Designing a minibinder against a resolvase N-terminal domain

This site asks a binder to cover greasy side chains while also satisfying the charged and polar groups mixed in among them. Leucine, isoleucine and tyrosine lie beside carboxylates, histidines and arginines, and burying a charge without a partner can cancel what hydrophobic packing gains. The target is the N-terminal domain of a resolvase from Eubacteriales, and the binder has 87 residues. Structures and binding effects alike are computed rather than measured, with a model's score for the interface deciding each comparison.

Target sequence: MSKKKKLIKEKITCVAYLSTDGDLYSASNREAKQLRYIKEYANAHNIEIVKIMHRDILGQADVNRHFEVMVEMVRRGKVQGIILSNMLAVSTGVPDAYYKVGKVRAASGYMVTVDEGILGMVIKEN

Starting binder sequence: NDSEKEEILEILISRIIFYLQFKFPDQTEAIKAIEEILEELRKGKKSPEELLRELREVVEEFDESLPKAREKILKGIDKFMKEIEEN

Structure prediction before any mutation:
């Protein structure tokens, strides 16, 4: 059987993670801009944002725990990927960023960043 | 402008809800009250100023176990209300 050569429009579902510091108002103002930036990229690349998660409002470092929740959402098929402005939203440096991309790939998902592009797998035009 | 303030307010409320759900999931009454405010924002029937006052009332009644969260959130609400008045 030959494979059907058709453009299949496939929408990638993602959870977005917004990570900013500062007082609640200033951080919320910056997150609103960050979300707009992410949404513009998502619309241009056929990505649907189905959930938004946030950094802790008290400045406590729960980013790794939030990341683990997002990877589990990917593993369970609740979303197909995680979308960020850039890897600094979840990582402490290049080795940590590679580790975290690897975890999302191991869960069969996409790590999408506006600044660095789609890490791990290329989104195919269908 | 009101559209920009509504975007910021939605994020601010979403941050509070997420924080409570993640760290204090047993605060079900507070979470529900704030979720209702988010719903009112999405309906577009109330101004950002009115919704901030409602949010402030809910946050003022936070349980004693949340004193740092209460303080930080009230400061953020008050700063937002001041920014609306000045702009």
């Amino acid at each position: 059987m030959s494979k059907k050569k058709k453009l299949i429009k496939e929408k990638i579902t993602c959870v977005a993670y917004l990570s900013t510091d500062g007082d609640l108002y200033s951080a919320s103002n910056r997150e609103a801009k960050q979300l707009r930036y992410i949404k513009e990229y998502a619309n241009a690349h056929n990505i649907e944002i189905v959930k938004i998660m946030h950094r802790d409002i008290l400045g406590q470092a729960d980013v790794n725990r939030h990341f683990e929740v997002m990877v589990e959402m990917v593993r369970r098929g609740k979303v197909q990927g995680i979308i960020l402005s850039n890897m600094l939203a979840v990582s402490t440096g290049v080795p940590d960023a590679y580790y975290k991309v690897g975890k999302v790939r191991a869960a069969s998902g996409y790590m999408v960043t506006v600044d660095e592009g789609i890490l791990g797998m290329v989104i195919k035009e269908n | 402008n009101d559209s920009e303030k509504e975007e910021i307010l939605e994020i601010l409320i979403s941050r509070i809800i997420f924080y409570l759900q993640f760290k204090f999931p047993d605060q079900t009454e507070a979470i529900k009250a704030i979720e209702e405010i988010l719903e009112e924002l999405r309906k577009g029937k109330k101004s950002p100023e009115e919704l901030l006052r409602e949010l402030r009332e809910v946050v003022e009644e936070f349980d004693e176990s949340l004193p740092k969260a209460r303080e930080k959130i009230l400061k953020g609400i008050d700063k937002f209300m001041k920014e609306i008045e000045e702009n």

The binder presents two helices. Helix 1 runs across the target from Arg36, past Leu24, Glu31 and the strand residue His54, to Asp62 and His66. Helix 4 meets the target's Asp23 to Ser26 and its loop residues Ile57 and Leu58. Each candidate carries several binder mutations and is compared with the reference, the best design so far, which is initially the starting sequence.

1. With F18Y, K23R, I73V and K79Y, the modelled interaction gets much weaker. The binder's Tyr18 and Arg23 keep their predecessors' partners, but the shorter Val73 loses the target's Ile57, and Tyr79 gives up a salt bridge to Asp23 and a hydrogen bond to Ser26. Helix 1 also loses its hydrogen bond to target His54 and some packing on Leu24. These losses probably outweigh a new contact between binder Lys68 and target Leu58.

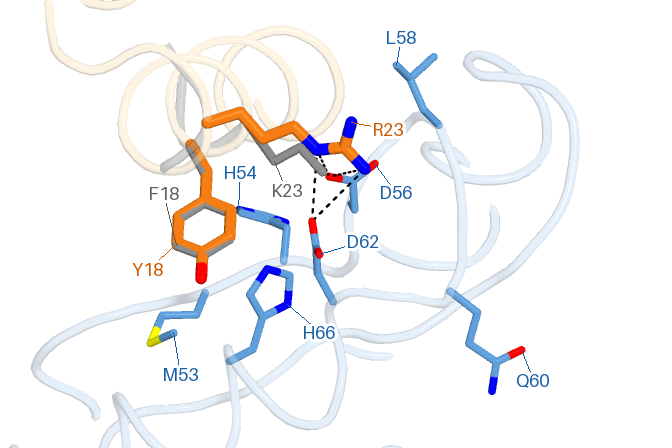
F18Y and K23R near target Met53, His54, Asp56, Asp62 and His66, with old side chains in gray, new ones in orange and target residues in blue. Only one of the repeated predictions is pictured each time, with dashes for its possible hydrogen bonds; the description keeps to bonds found in a majority of the models.

2. The combination L12E, R15Y, F18Y and F22M is computed to be strongly unfavorable. The model cannot place this candidate reliably, so only the old contacts offer clues. The binder's Leu12 rests on target Leu24, an unpromising neighbor for a carboxylate, and its Arg15 forms a salt bridge with Glu31 that tyrosine cannot reproduce.

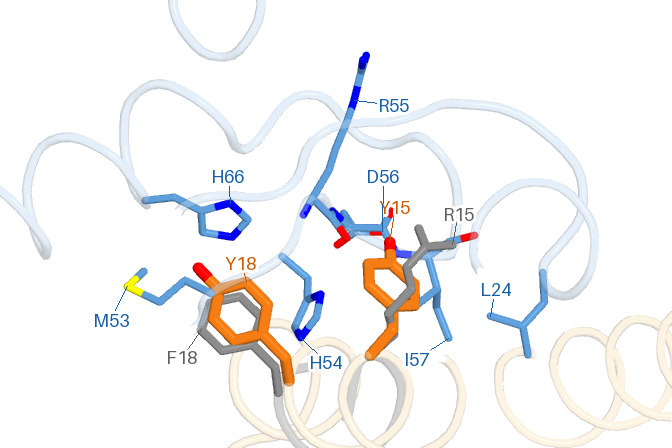
R15Y and F18Y overlaid on the reference pose, near target Leu24, Met53, His54 and His66.

3. K72R, G76P, F80L and E83P give a candidate that is far inferior by the score. No dependable pose emerges. All four mutations fall in helix 4, where two prolines would remove backbone hydrogen bonds. A distorted helix could plausibly displace both the binder's contacts with target Tyr25 and the hydrogen bond from position 72 to the backbone of target Ile57.

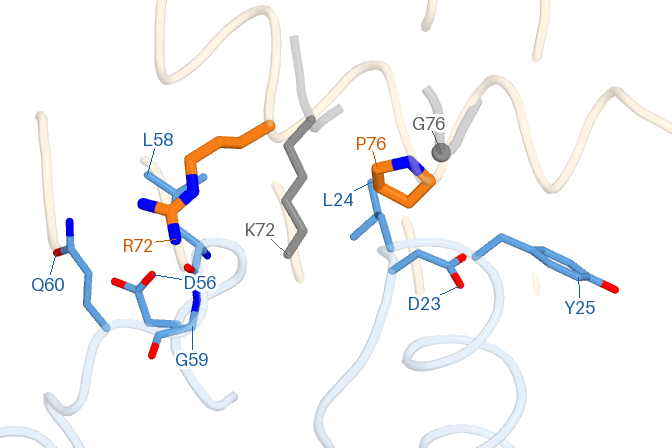
K72R and G76P superimposed on the reference pose, beside target Leu24, Tyr25 and Leu58.

4. Introducing I8F, S14L, R15V and F18L greatly weakens the modelled interaction. The binding geometry is uncertain. In the reference, binder Ser14 hydrogen-bonds to target His54 and binder Arg15 pairs with Glu31, and neither leucine nor valine can serve those roles. The reshaped side chains at 8 and 18 may also disturb packing on either side.

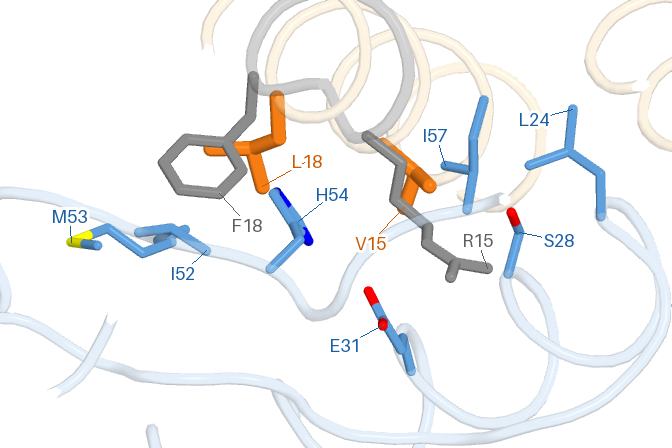
R15V and F18L laid onto the reference pose, near target Glu31, Met53 and His54.

5. S14N, R15L and F22S prove highly unfavorable in the calculation. Again the placement is unreliable. Leucine at binder position 15 cannot balance the charge of target Glu31, and serine is too small to replace the ring of binder Phe22 against Arg65, His66 and Val69. Either loss could contribute.

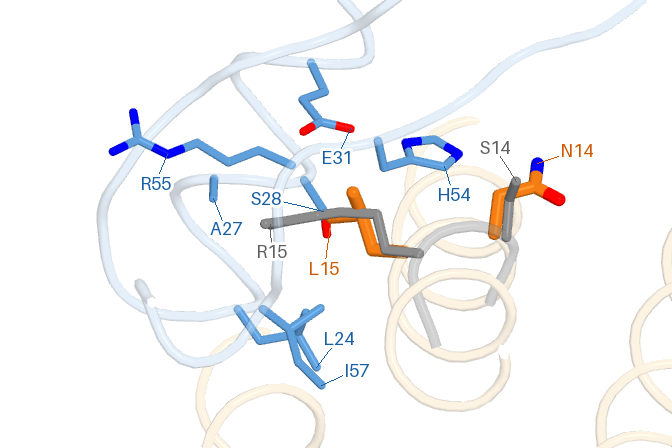
R15L and S14N overlaid on the reference pose, near target Leu24, Glu31 and His54.

6. The candidate bearing E7H, I8K, F80M and E83Q is markedly inferior by the score. Its pose is too doubtful to read. The mutations remove the carboxylate that pairs with target Arg36 and put a charge where binder Ile8 fits against Tyr25, Ser28 and Asn29. Positions 80 and 83 also touch target Tyr25, so much of that ring's surroundings changes at once.

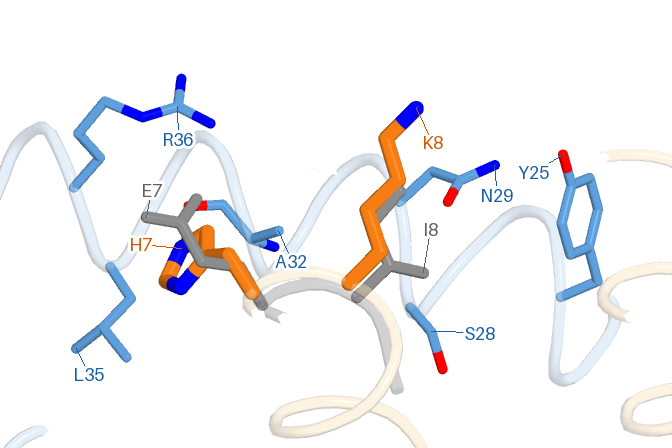
I8K and E7H near target Tyr25, Ser28, Asn29 and Arg36.

7. Under E7I, S14V, R15H and E83M, the modelled interaction becomes far weaker. The binder's Ile7 touches target Ala32 but forfeits the Arg36 salt bridge, and Val14 only grazes His54. Binder His15 keeps the old packing partners, yet offers Glu31 a hydrogen bond in place of an ion pair. Binder Phe18 also loses Met53 and His66. The result suggests that packing does not make up for the polar pairings surrendered here.

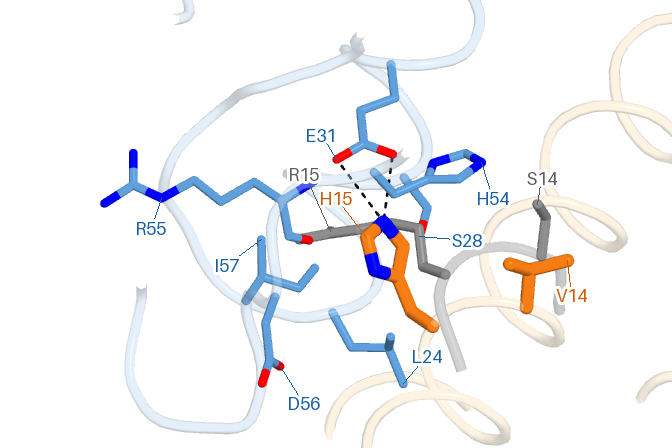
R15H and S14V beside target Leu24, Glu31, His54 and Ile57.

8. L12I, F18Y and E83D are together computed to be very unfavorable. The contacts do not explain this well. The binder's Ile12 adds target Ser28, Tyr18 gains a hydrogen bond to His66, and Asp83 gains one to Tyr25, while the only loss is between binder Ile16 and target Leu24. Extra hydrogen bonds need not help, perhaps because the groups involved must first shed water.

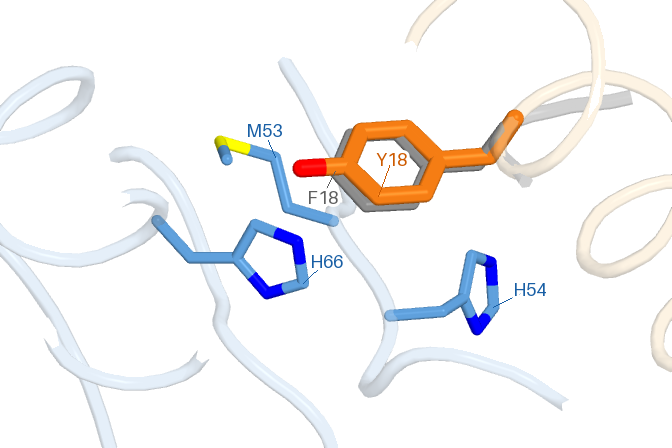
F18Y against target Met53, His54 and His66.

9. With L12M, R15K, Y19I and I37V, the modelled interaction gets stronger. The binder's flexible Met12 reaches target Tyr25 as well as Leu24. Lys15 loses Ile57 but preserves the Glu31 salt bridge and adds a hydrogen bond to the backbone of target Arg55. Binder Ile19 stays on Ile57 and Leu58, and binder Phe24 and Ala69 now meet Leu58 too, while Val37 in helix 2 has no steady target contact. Helix 4 gives up some contacts, including its hydrogen bond to Ile57. A closer fit along helix 1 may account for the gain, though no single mutation can be credited. All four carry forward in the new reference.

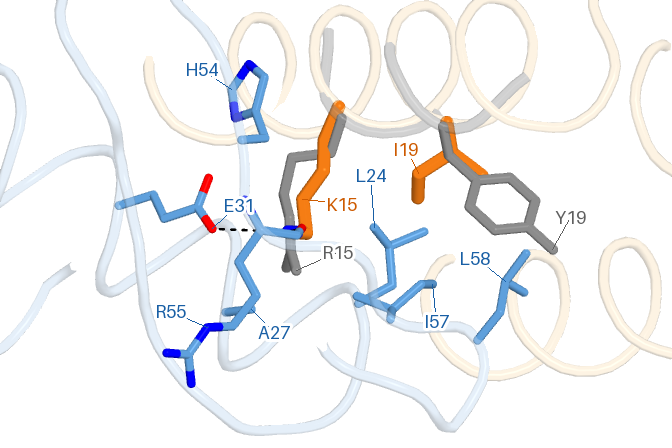
R15K and Y19I near target Glu31, His54, Arg55, Ile57 and Leu58.

10. E7Y, G76F and K79F leave the candidate far inferior by the score. The model settles on no trustworthy arrangement. Aromatic rings replace two charged binder residues that pair with target Arg36 and Asp23. A third ring enters at position 76, where glycine lies just within reach of target Leu24 and Tyr25 and there may be little room.

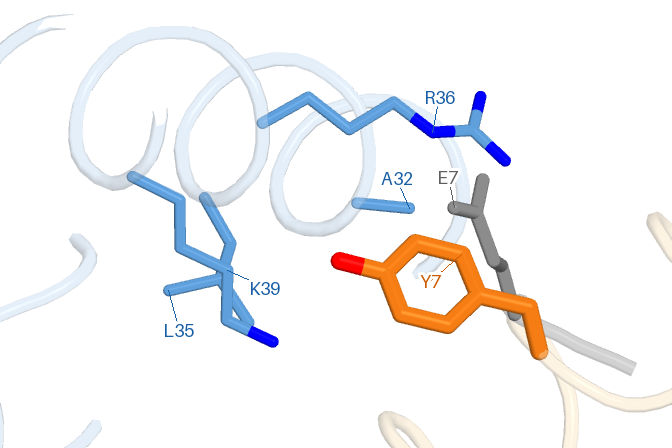
E7Y near target Ala32, Leu35, Arg36 and Lys39.

11. The set F22Y, K72F and F80Y is computed to be sharply unfavorable. The binder's Tyr22 keeps target His66 but loses Val69, and Phe72 leaves Leu58 for Asp23, Leu24 and Ile57. Binder Phe24 and Ala69 also lose Leu58, and binder Lys23 comes near the like charge of target Arg65. Uncovering Leu58 and adding repulsion are plausible costs.

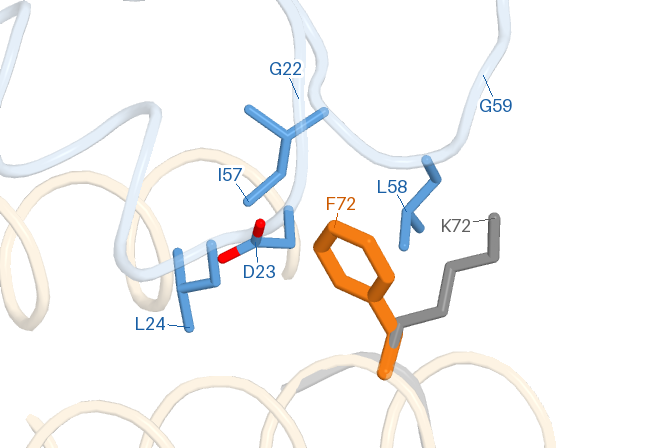
K72F among target Asp23, Leu24, Ile57 and Leu58.

12. After I8K, K15R, I73W and E83W, the modelled interaction is much weaker. No credible pose is available. Arginine pairs with target Glu31 in the starting design, so its return at 15 is a less obvious suspect than the charge at binder position 8 or the two tryptophans, which could crowd target Leu24 and Tyr25.

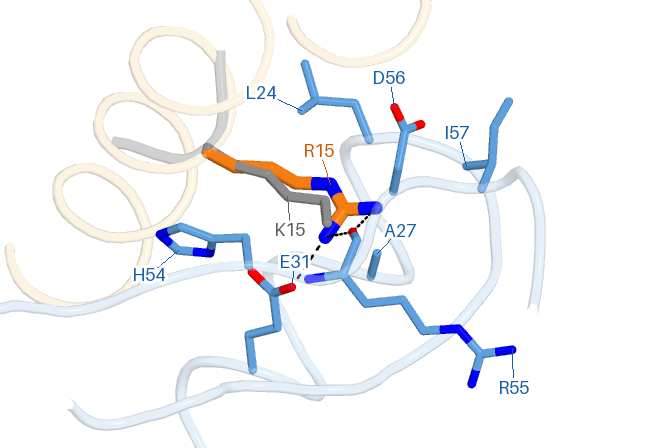
K15R near target Leu24, Glu31, His54 and Arg55.

13. Combining K15S, F24Y and E83Q yields a candidate that is greatly inferior by the score. The binder's short Ser15 touches only target His54, losing Leu24, the Glu31 salt bridge and the Arg55 backbone hydrogen bond. Binder Tyr24 and Ala69 no longer hold Leu58, while Gln83 still lies against Tyr25. Position 15 seems to need both reach and charge, although the losses at Leu58 may share the blame.

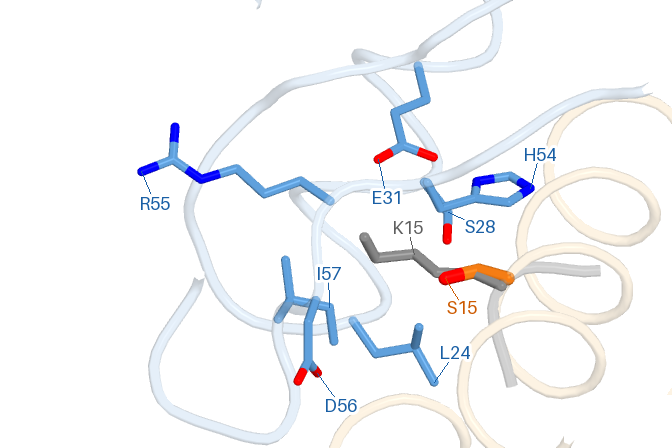
K15S near target Leu24, Glu31, His54 and Arg55.

14. For F18Y, K23T and G76L, the computed effect is strongly unfavorable. The pose is unresolved. Threonine cannot maintain the salt bridge from binder Lys23 to target Asp56, and leucine adds bulk at 76. Every candidate so far with Tyr18 fares poorly, but always alongside other mutations, so the hydroxyl's own effect is unknown.

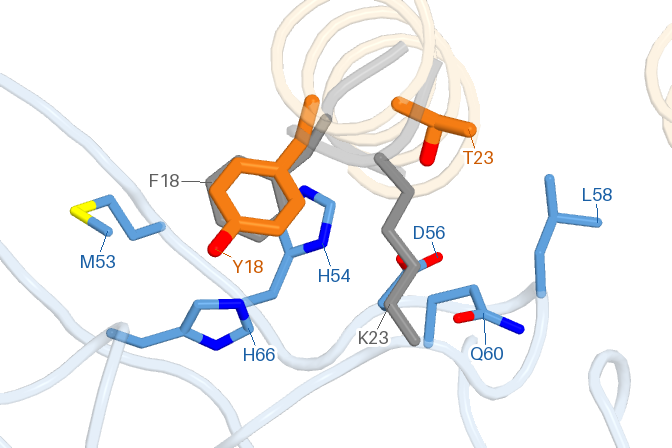
F18Y and K23T near target Met53, His54, Asp56 and His66.

15. K15V, I16L, K79E and F80M make the modelled interaction far weaker. This candidate also lacks a reliable placement. Valine removes the binder's positive charge at target Glu31, and Glu79 would face target Asp23 with a like charge. These seem likelier causes than the milder hydrophobic swaps at 16 and 80.

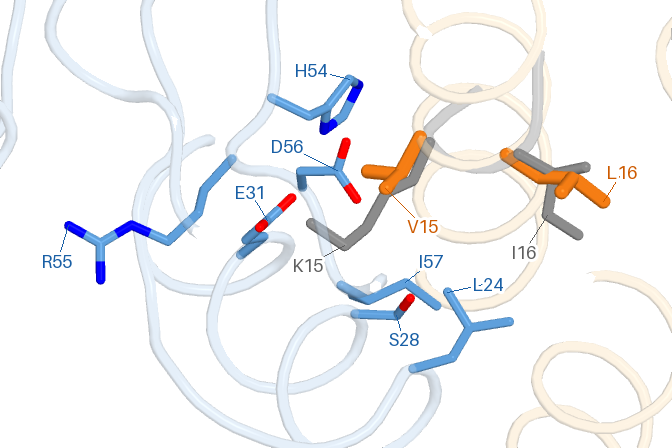
K15V and I16L superimposed on the reference pose, near target Leu24, Glu31 and His54.

16. The candidate with S14D, Q21E and K68E is superior by the score. The binder's Asp14 retains the hydrogen bond to target His54 and now packs against it as well, and a carboxylate is a good acceptor for an imidazole NH. Binder Glu21 has no steady contact, and Glu68 merely brushes target Leu58. Position 14 shows the only contact change, but all three mutations make the binder more negative, so a wider electrostatic effect is possible. They carry forward together as the new reference.

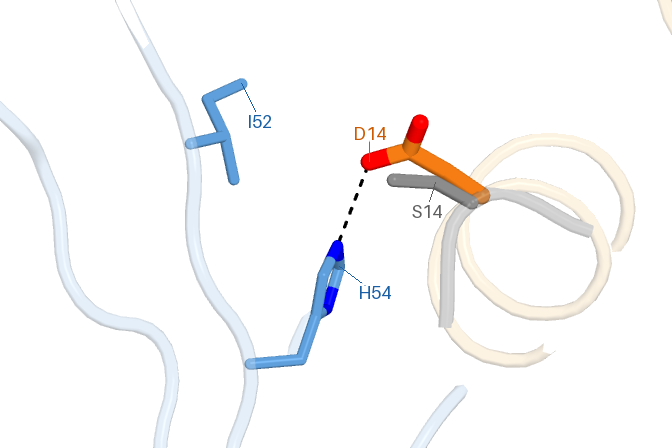
S14D beside target Ile52 and His54.

17. With D14P, F22Q, K23I and E68H, the modelled interaction weakens drastically. The binder's Pro14 loses the hydrogen bond to target His54 and may bend helix 1. Gln22 no longer holds Arg65, His66 or Val69, and Ile23 abandons the salt bridges to Asp56 and Asp62. Binder Phe18 also slips off Met53 and His54, suggesting that this whole stretch of helix loosens.

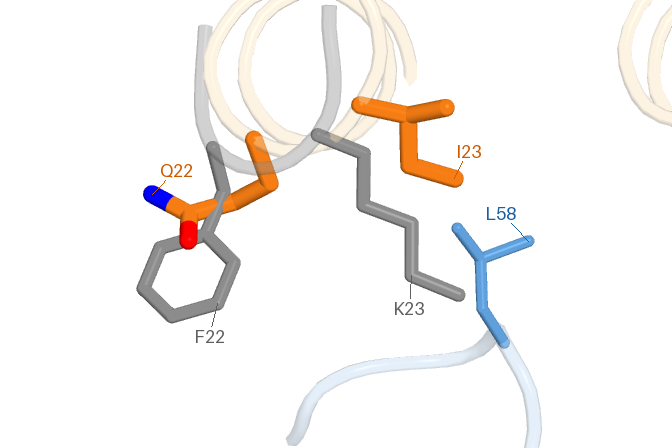
K23I and F22Q near target Leu58, with the reference binder laid onto the new pose.

18. E7D, K23R and I73F leave the modelled interaction essentially unchanged. The binder's shorter Asp7 no longer reaches target Arg36. Arg23 keeps the Asp56 salt bridge and touches Leu58 but loses Asp62, while Phe73 picks up target Ile57 as binder Ile19 lets it go. Gains and losses may cancel, and the reference stays.

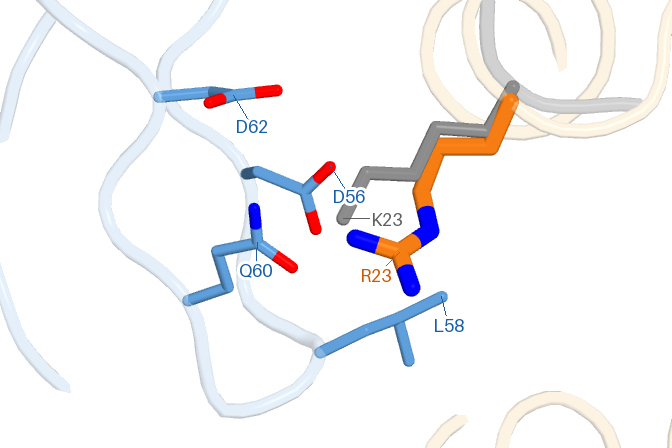
K23R near target Asp56, Leu58 and Asp62.

The best design overall is candidate 16, which carries L12M, S14D, R15K, Y19I, Q21E, I37V and K68E. It is far superior to the starting binder by the score, and its interface is predicted with confidence.

Final binder sequence: NDSEKEEILEIMIDKIIFILEFKFPDQTEAIKAIEEVLEELRKGKKSPEELLRELREVVEEFDESLPEAREKILKGIDKFMKEIEEN

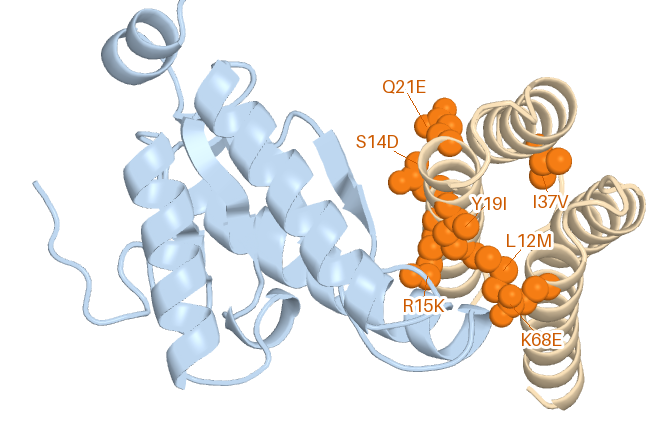
The whole final complex, with the target in pale blue, the binder in pale orange and side chains that differ from the start as orange spheres.

The predictions favor a binder whose helix 1 combines hydrophobic packing with well-placed charges, though every position is tested only in combination with others. At its center they favor a long cation at 15, lysine in the best design, to pair with target Glu31, and a small hydrogen-bonding residue at 14, there aspartate, for His54. Binder Ile8, Ile11, Met12 and Ile16 cover the target surface from Leu24 to Ala32. Ile19 meets the target's Ile57 loop, and phenylalanines at 18 and 22 cover Met53, His54, Arg65, His66 and Val69. Position 23 suits lysine or arginine opposite target Asp56. Binder Glu7 pairs with Arg36, although one candidate loses that pair at no net predicted cost.

On helix 4, the predictions favor keeping Lys79 opposite target Asp23, a hydrophobe at 73 against Leu24, Phe80 and Glu83 against Tyr25, and glycine at 76. They discourage prolines in either contact helix, short or uncharged residues at 15, charges at the hydrophobic positions 8 and 12, and trading several salt bridges for packing. Tyrosine at 18 appears only in poorly scoring candidates, even when it adds a hydrogen bond.